The target is a CPCC family cysteine-rich protein from Actinomycetes: MEPRRRGCLHSSPARRAGRCPRTSQSADNALLESRWVRARLALKMGGMHLRYPCVCCGHLTLNDGPDSHQICPVCFWEDDVMHVRWPDRAGGANRSSLLDAQRDFIAIGACEGRFLEHVRPPDGDEPLDPNWRPIDLSRDRFESWAASVAAWPDDLTVLYWWRYRDNGFWRRG

The starting design is an 81-residue minibinder with three helices: DDDEDFFELIKKLTFEQRKELRYELRKANEEFKKAIEEFLQNNPADPEDEEEFFKKFRKLRKKRRRARRKRIREFIKRVLK

Backbone model:
């Protein structure tokens, strides 16, 4: 029964005393979007080969996206933007929904168990995208099916949920 | 099943071969993307018909997936000859 009383010292308070990030507002979403845009431009200006993250595992395995329909060699997810727009829906190019596939990748290392014999670890040119994170439904909003289906955006990368902290592209739907 | 043979073939492709394949399939991919957009435009969401919508959508997507995989198999046979 002594833990936290004293734990103030060790783990929580000192470490985060006043150094908390300023924090989450609409400005935070604008900052994340700017960093995304600048990162993409820097890669283009440096002449580096442009890679896109797989939305299921986050590794930079794709040479085009979103909606390239390439199969990620790390988790075997097919890049079908339908699953990004409706991440709870199965039956696009993939049998699993994106939500289920992300959970399965974390648990077993493939987007579905049937691919365990086919997947491989990422190689050195396939690092985890530092901006990617799994979907977190407590902060990420997606298009509600019950509403009218809106038109697709011209720039499909706006559908990448990790570009936003707490307001996704479809929040207003 | 034929999906298993496909998965064994696809994992042999290098990043550069996947780039070449993407380029070779670009017109077919654009045609199927337009077909998907037309389908969505002609089949507006209706909460009472959600299951029927996705049944039709899956059928269209499955047809595209089969055609695409046939072309990918032909590509792989050429580059692994």
């Amino acid at each position: 029964m002594e833990p936290r009383r004293r734990g103030c010292l060790h783990s929580s308070p000192a470490r985060r005393a006043g150094r908390c990030p300023r924090t989450s507002q609409s400005a935070d979403n604008a900052l994340l979007e700017s960093r995304w845009v600048r990162a993409r431009l820097a890669l283009k200006m440096g002449g580096m080969h442009l890679r896109y993250p797989c939305v299921c595992c986050g590794h930079l395995t794709l040479n085009d996206g979103p909606d390239s329909h390439q199969i990620c060699p790390v988790c075997f997810w097919e890049d079908d933007v339908m699953h990004v727009r409706w991440p709870d829906r199965a039956g696009g190019a993939n049998r699993s929904s994106l939500l289920d596939a992300q959970r399965d990748f974390i648990a077993i290392g493939a987007c579905e168990g049937r691919f365990l014999e086919h997947v491989r670890p990422p190689d050195g040119d396939e690092p985890l995208d530092p901006n990617w994170r799994p979907i977190d439904l407590s902060r990420d909003r997606f298009e509600s099916w019950a509403a009218s289906v809106a038109a697709w955006p011209d720039d499909l990368t706006v559908l990448y949920w990790w570009r936003y902290r707490d307001n996704g592209f479809w929040r207003r739907g | 099943d034929d999906d298993e043979d496909f998965f064994e073939l696809i994992k042999k492709l290098t990043f550069e071969q996947r780039k070449e394949l993407r380029y070779e399939l670009r017109k077919a991919n654009e045609e199927f993307k337009k077909a998907i957009e037309e389908f969505l435009q002609n089949n507006p969401a209706d909460p009472e018909d959600e299951e029927e919508f996705f049944k039709k959508f899956r059928k269209l997507r499955k047809k595209r997936r089969r055609a695409r995989r046939k072309r990918i198999r032909e590509f792989i046979k050429r580059v692994l000859k």

The site mixes exposed aromatic rings with charged loops. The binder's first helix lies against target I71, F76, F115 and H118. Its second passes target N63 and D64 and reaches target W152, while its third runs across target H69, M82, R89 and W145. All structures here are models, and every effect on binding is calculated, with no experiment behind it. Each round edits the binder and is compared with the template, the best design up to that point.

The first round combines K12R, F15P, R22K and R58L. Binder K12 has no stable contact, F15 rests on target R51 and N63, R22 forms a salt bridge with target D64, and R58 lies against target G91, near the like charge of target R89. Predicted affinity falls sharply. R12 and P15 engage nothing, K22 hydrogen-bonds to the backbone of target N63, and L58 meets target M82. Trading a contacting ring for proline in the second helix is a plausible cause, though no edit is isolated.

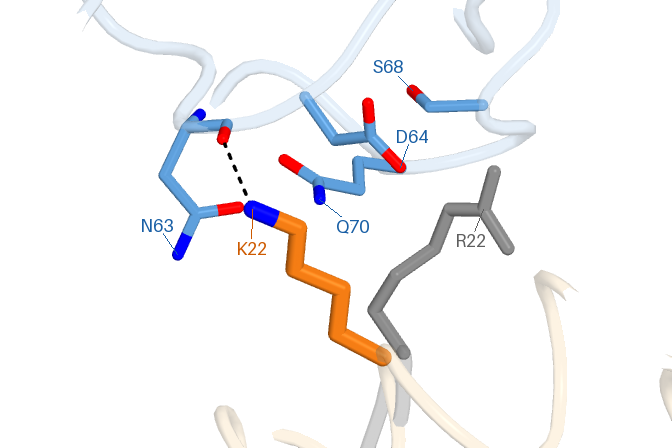
R22K beside target N63, D64, S68 and Q70, with the old side chain gray, the new one orange and target residues blue. Only one of the repeated predictions is pictured each time, with dashes for its possible hydrogen bonds; the description keeps to bonds found in a majority of the models.

Next come I10M and R68A, replacing an isoleucine that sits on target I71 and F76 and an arginine that leans on target H69. The pair is predicted to weaken binding. Neither new side chain holds a contact, so lost packing in the first helix, the third or both may be responsible.

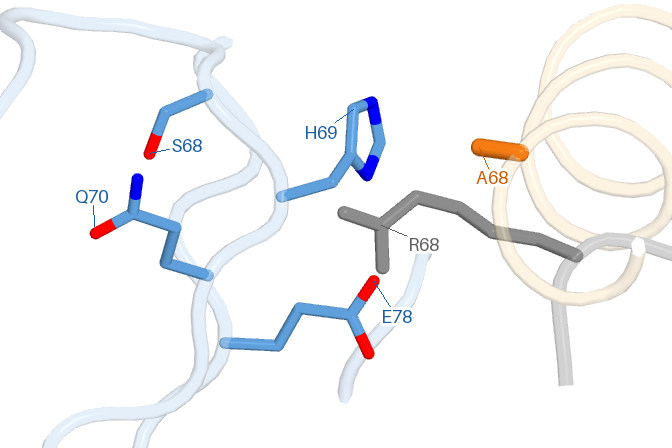
R68A with target S68, H69, Q70 and E78.

Round three pairs F6L, at a ring that only grazes target I71, with F15Y, at the ring on target R51 and N63. This variant is much less likely to bind, by the model. The binder shifts, leaving L6 without a partner and Y15 against target H49. Both edits are chemically mild, and the contacts do not reveal which matters.

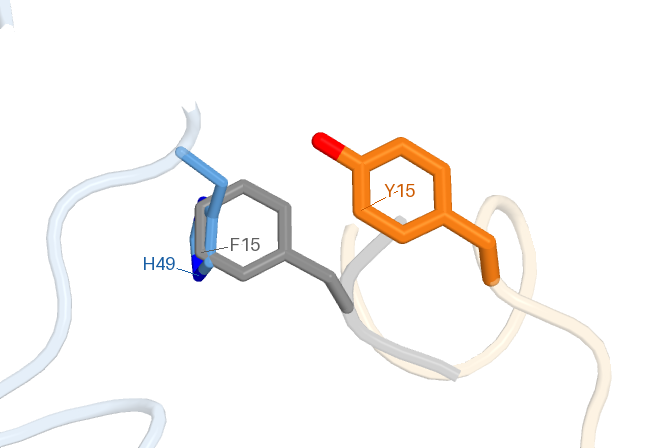
F15Y near target H49, with the old binder laid onto the new pose.

F54L alters a third-helix ring that lies against target R89 and W145. Predicted binding is greatly reduced, and the model finds no convincing way to place the binder. Leucine is still hydrophobic, which suggests that the size and flat face of phenylalanine matter beside an arginine and a tryptophan.

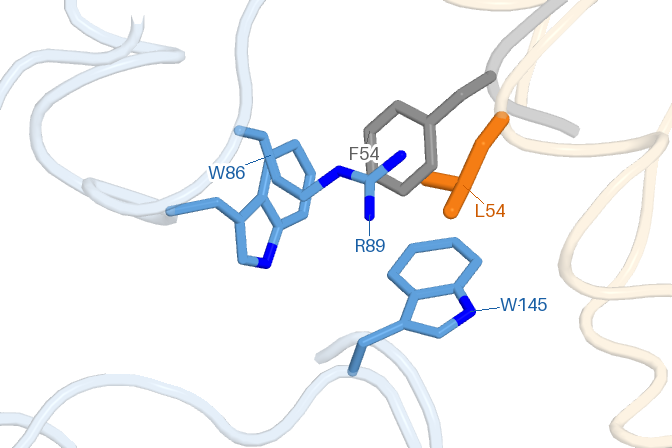
F54L with target W86, R89 and W145, the variant laid onto the template's pose.

The fifth round makes E4D, I10L, R22M and E50K. Binder E4 hydrogen-bonds to target H118, I10 covers target I71 and F76, R22 pairs with target D64, and E50 pairs with target R89 while touching target W145. The result is a far poorer predicted binder with no reliable placement. Two salt bridges are given up, and K50 would face a positive charge, but the four effects cannot be separated.

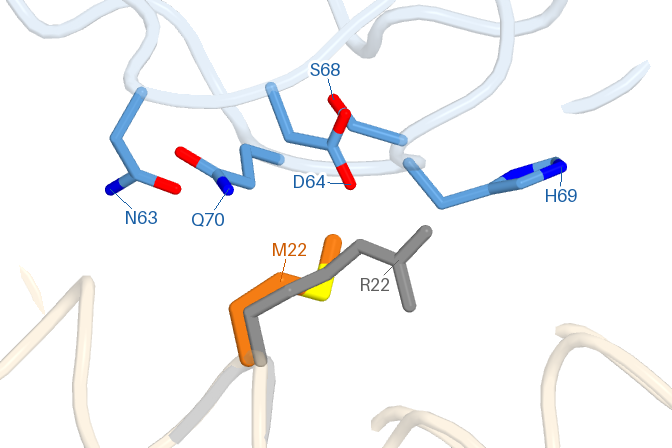
R22M with target N63, D64, S68, H69 and Q70, the variant laid onto the template's pose.

K11L replaces a first-helix lysine that lies across target F76 and H118 and hydrogen-bonds to the backbone of target E117. It is predicted to weaken binding greatly. Leucine still touches both rings but cannot donate the hydrogen bond, so the lysine's charged tip probably matters in this pose.

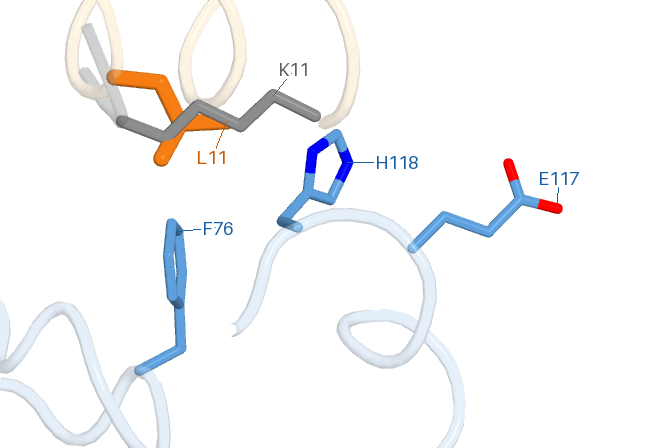
K11L with target F76, E117 and H118.

Round seven tries F15E alone, removing the ring from target R51 and N63. Predicted affinity drops steeply, and the binder's position becomes uncertain. Glutamate might in principle pair with the arginine, but this spot seems to prefer a broad nonpolar surface.

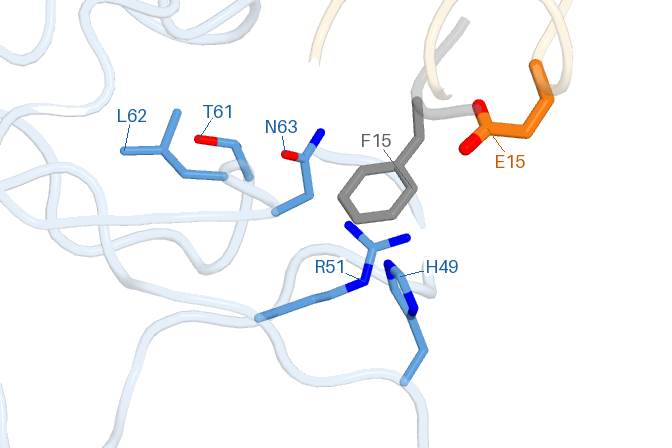
F15E with target H49, R51, T61, L62 and N63, the variant laid onto the template's pose.

E37K and R64E reverse two charges. Binder E37, in the second helix, has no regular partner, while R64, in the third, rests on target H69 and hydrogen-bonds to it. Predicted binding is much reduced. Neither replacement contacts the target. E64 may be unwelcome near the acidic residues of this region, although K37 could also contribute.

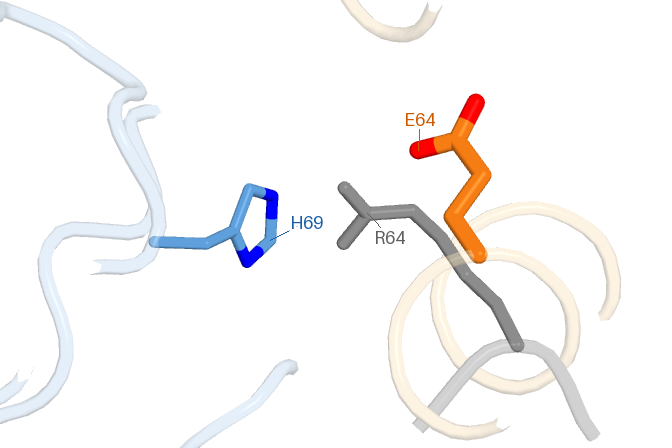
R64E near target H69.

Round nine revisits R22K, at the salt bridge to target D64, together with D49S, at a loop position with no lasting contact. Predicted binding is improved, and both edits enter the template. K22 still lies against target D64, without the salt bridge, and S49 remains free. The contacts do not explain the gain, but R22K alone now looks an unlikely cause of the first round's loss.

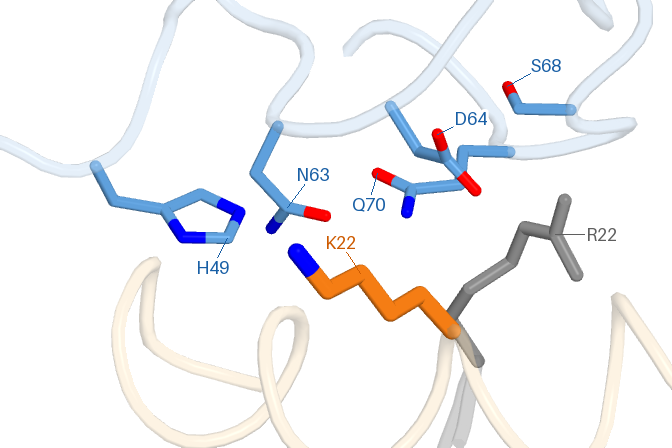
R22K with target H49, N63, D64, S68 and Q70.

D1R reverses the charge of the binder's first residue, which just brushes target R95. The variant is less likely to bind, by the model. R1 finds no partner, the pose moves, and binder F7 and I10 lose contact with target H118 and F76, respectively. An acidic terminus may be better suited to the target's nearby arginines.

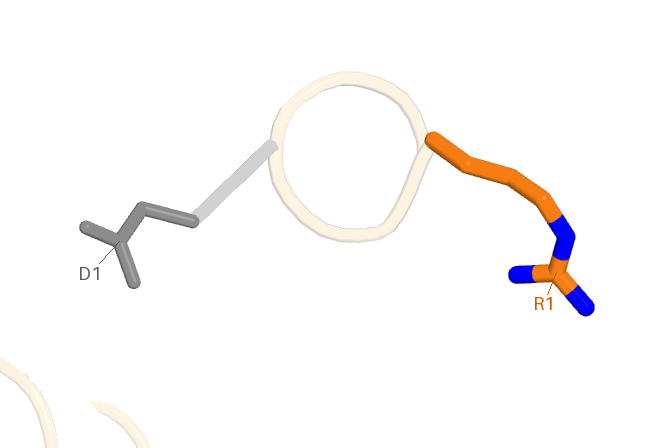
D1R, with the old binder laid onto the new pose and no target residue close enough to draw.

F57L changes the third-helix ring that sits on target M82. Predicted affinity falls a long way, and no dependable pose emerges. As at binder position 54, leucine seems unable to stand in for a ring, here one that suits methionine's polarizable side chain.

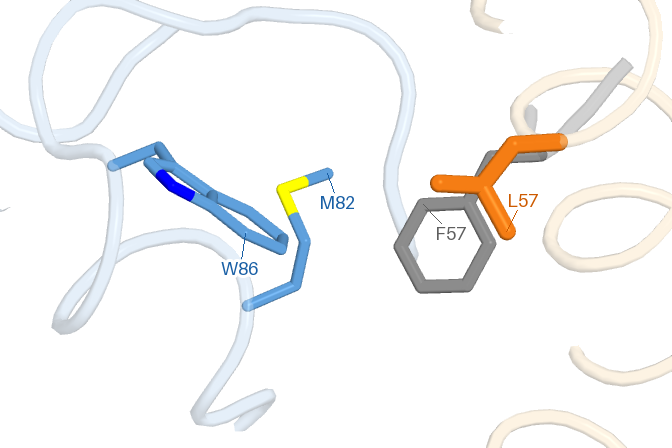
F57L with target M82 and W86, the variant laid onto the template's pose.

In round twelve, I36E puts a carboxylate at a second-helix position with no consistent contact. The edit is predicted to strengthen binding and is kept. E36 hydrogen-bonds to target W152, whose ring NH is a natural donor. The pose also shifts: binder D3 pairs with target R114, E4 moves onto target F76, and F7 leaves target F115 and H118. The benefit may come from the new bond, the reseating or both.

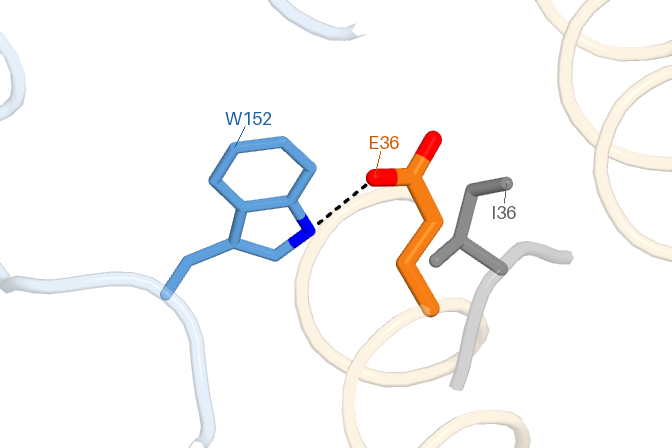
I36E beside target W152.

K33R and R68Y follow. Binder K33 only skims target D154, while R68 lies on target H69 and hydrogen-bonds to the backbone of target S68. The variant is a much poorer predicted binder. R33 gains a salt bridge to target D67 and touches target W152, and Y68 rests on target S68 and H69 without the hydrogen bond. That missing bond, or the loss of binder D3's bridge to target R114, may outweigh the additions.

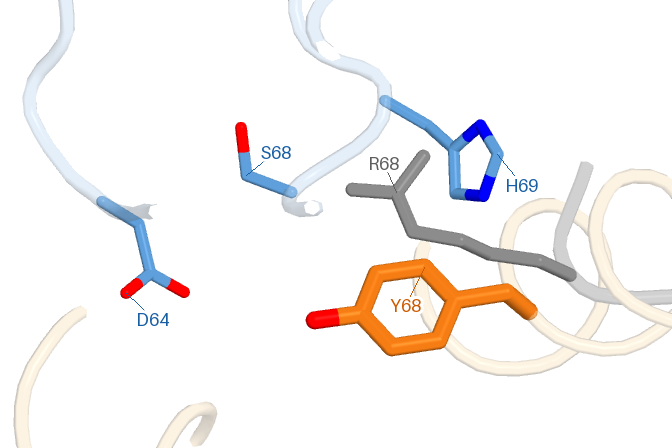
R68Y with target D64, S68 and H69.

Round fourteen brings E8Y, E37N, P44A and R64F. In this template, binder E8 and E37 lack stable contacts, P44 is at the edge of target W145, and R64 pairs with target D67. Predicted affinity rises, and all four edits are carried forward. Y8 lies against target H118 and hydrogen-bonds to it. N37 meets target A151 and W152 and bonds to the latter's backbone, while binder K33 gains bonds to the backbone of target P153 and D154. A44 grazes target V149, and F64 has no steady partner. A closer hold on these two patches is a likely reason, though credit belongs to the set.

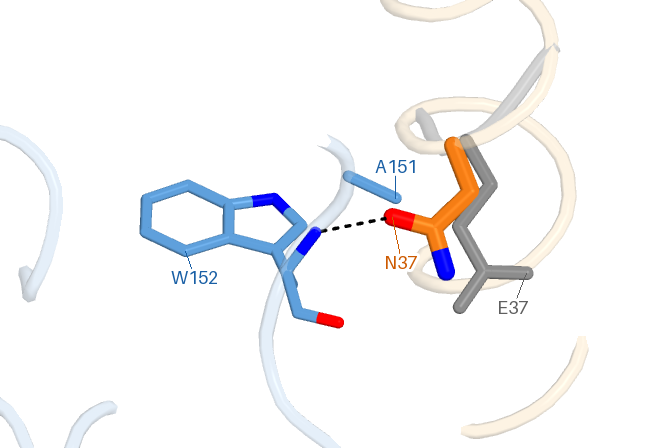
E37N with target A151 and W152.

R69Y replaces a third-helix arginine that forms a salt bridge with target E78. Predicted binding is reduced. The tyrosine makes no lasting contact, the binder shifts, and its D1 and D3 lose their bridges to target R114. The original charge pair probably helps hold the pose.

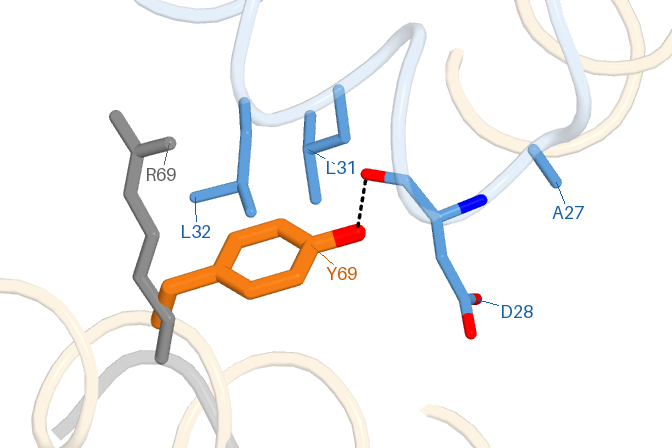
R69Y with target A27, D28, L31 and L32, the old binder laid onto the new pose.

Round sixteen combines D1L, F7I, E50D and R65F. Binder D1, E50 and R65 form salt bridges with target R114, R89 and E78, respectively, and F7 covers target I71, P73 and F76. The set is predicted to weaken binding. In a shifted pose, L1 and I7 meet target F76 and F115, D50 touches target W145 and A146, and F65 lies on target H69, G92 and A93. The new packing apparently fails to repay three lost charge pairs, though no single edit can be blamed.

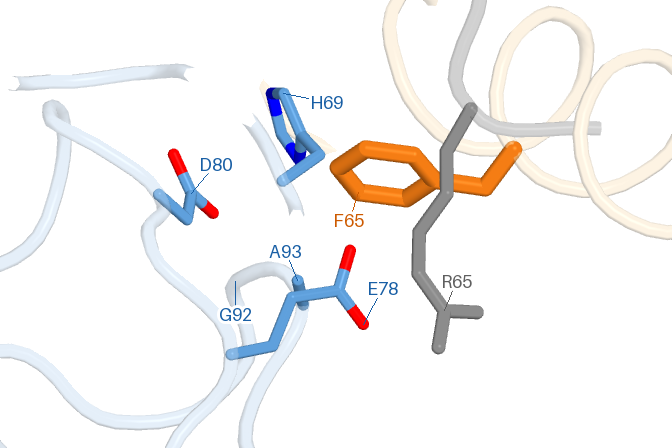
R65F with target H69, E78, D80, G92 and A93.

The best design is the one from round fourteen, carrying E8Y, R22K, I36E, E37N, P44A, D49S and R64F. Its modelled interface is confident, and it is a far better predicted binder than the start: DDDEDFFYLIKKLTFEQRKELKYELRKANEEFKKAENEFLQNNAADPESEEEFFKKFRKLRKKFRRARRKRIREFIKRVLK

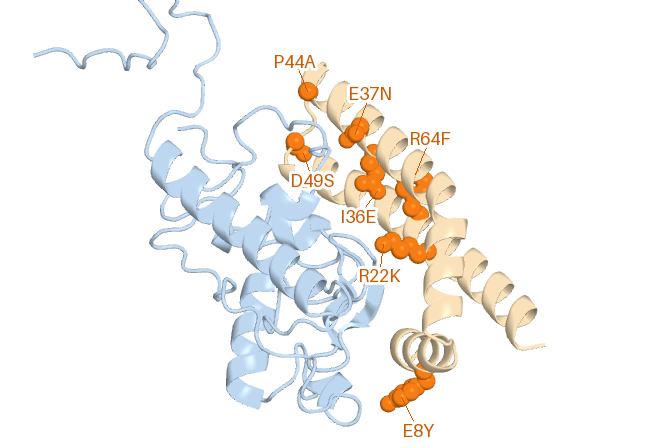
The final complex, with the target pale blue, the binder pale orange and side chains that differ from the start as orange spheres.

The predictions favor a binder that presents phenylalanines at positions 54 and 57 to the surface formed by target M82, W86, R89 and W152, and another at position 15, which ends up against target H49. Around these rings, they favor hydrogen-bonding side chains: glutamate at binder position 36 for target W152 and, with less certainty because they arrive together, asparagine at 37 for that residue's backbone and tyrosine at 8 for target H118.

Complementary charges complete the modelled fit. An acidic binder N-terminus faces target R114, binder E50 faces target R89, and binder K22 faces target D64. Third-helix arginines at 61, 65 and 69 meet the acidic patch of target D67, E78 and D80. The predictions argue against leucine at binder positions 54 and 57, glutamate at 15, arginine at 1 and tyrosine at 69, and, at least in the starting pose, against exchanging binder K11 for a nonpolar leucine.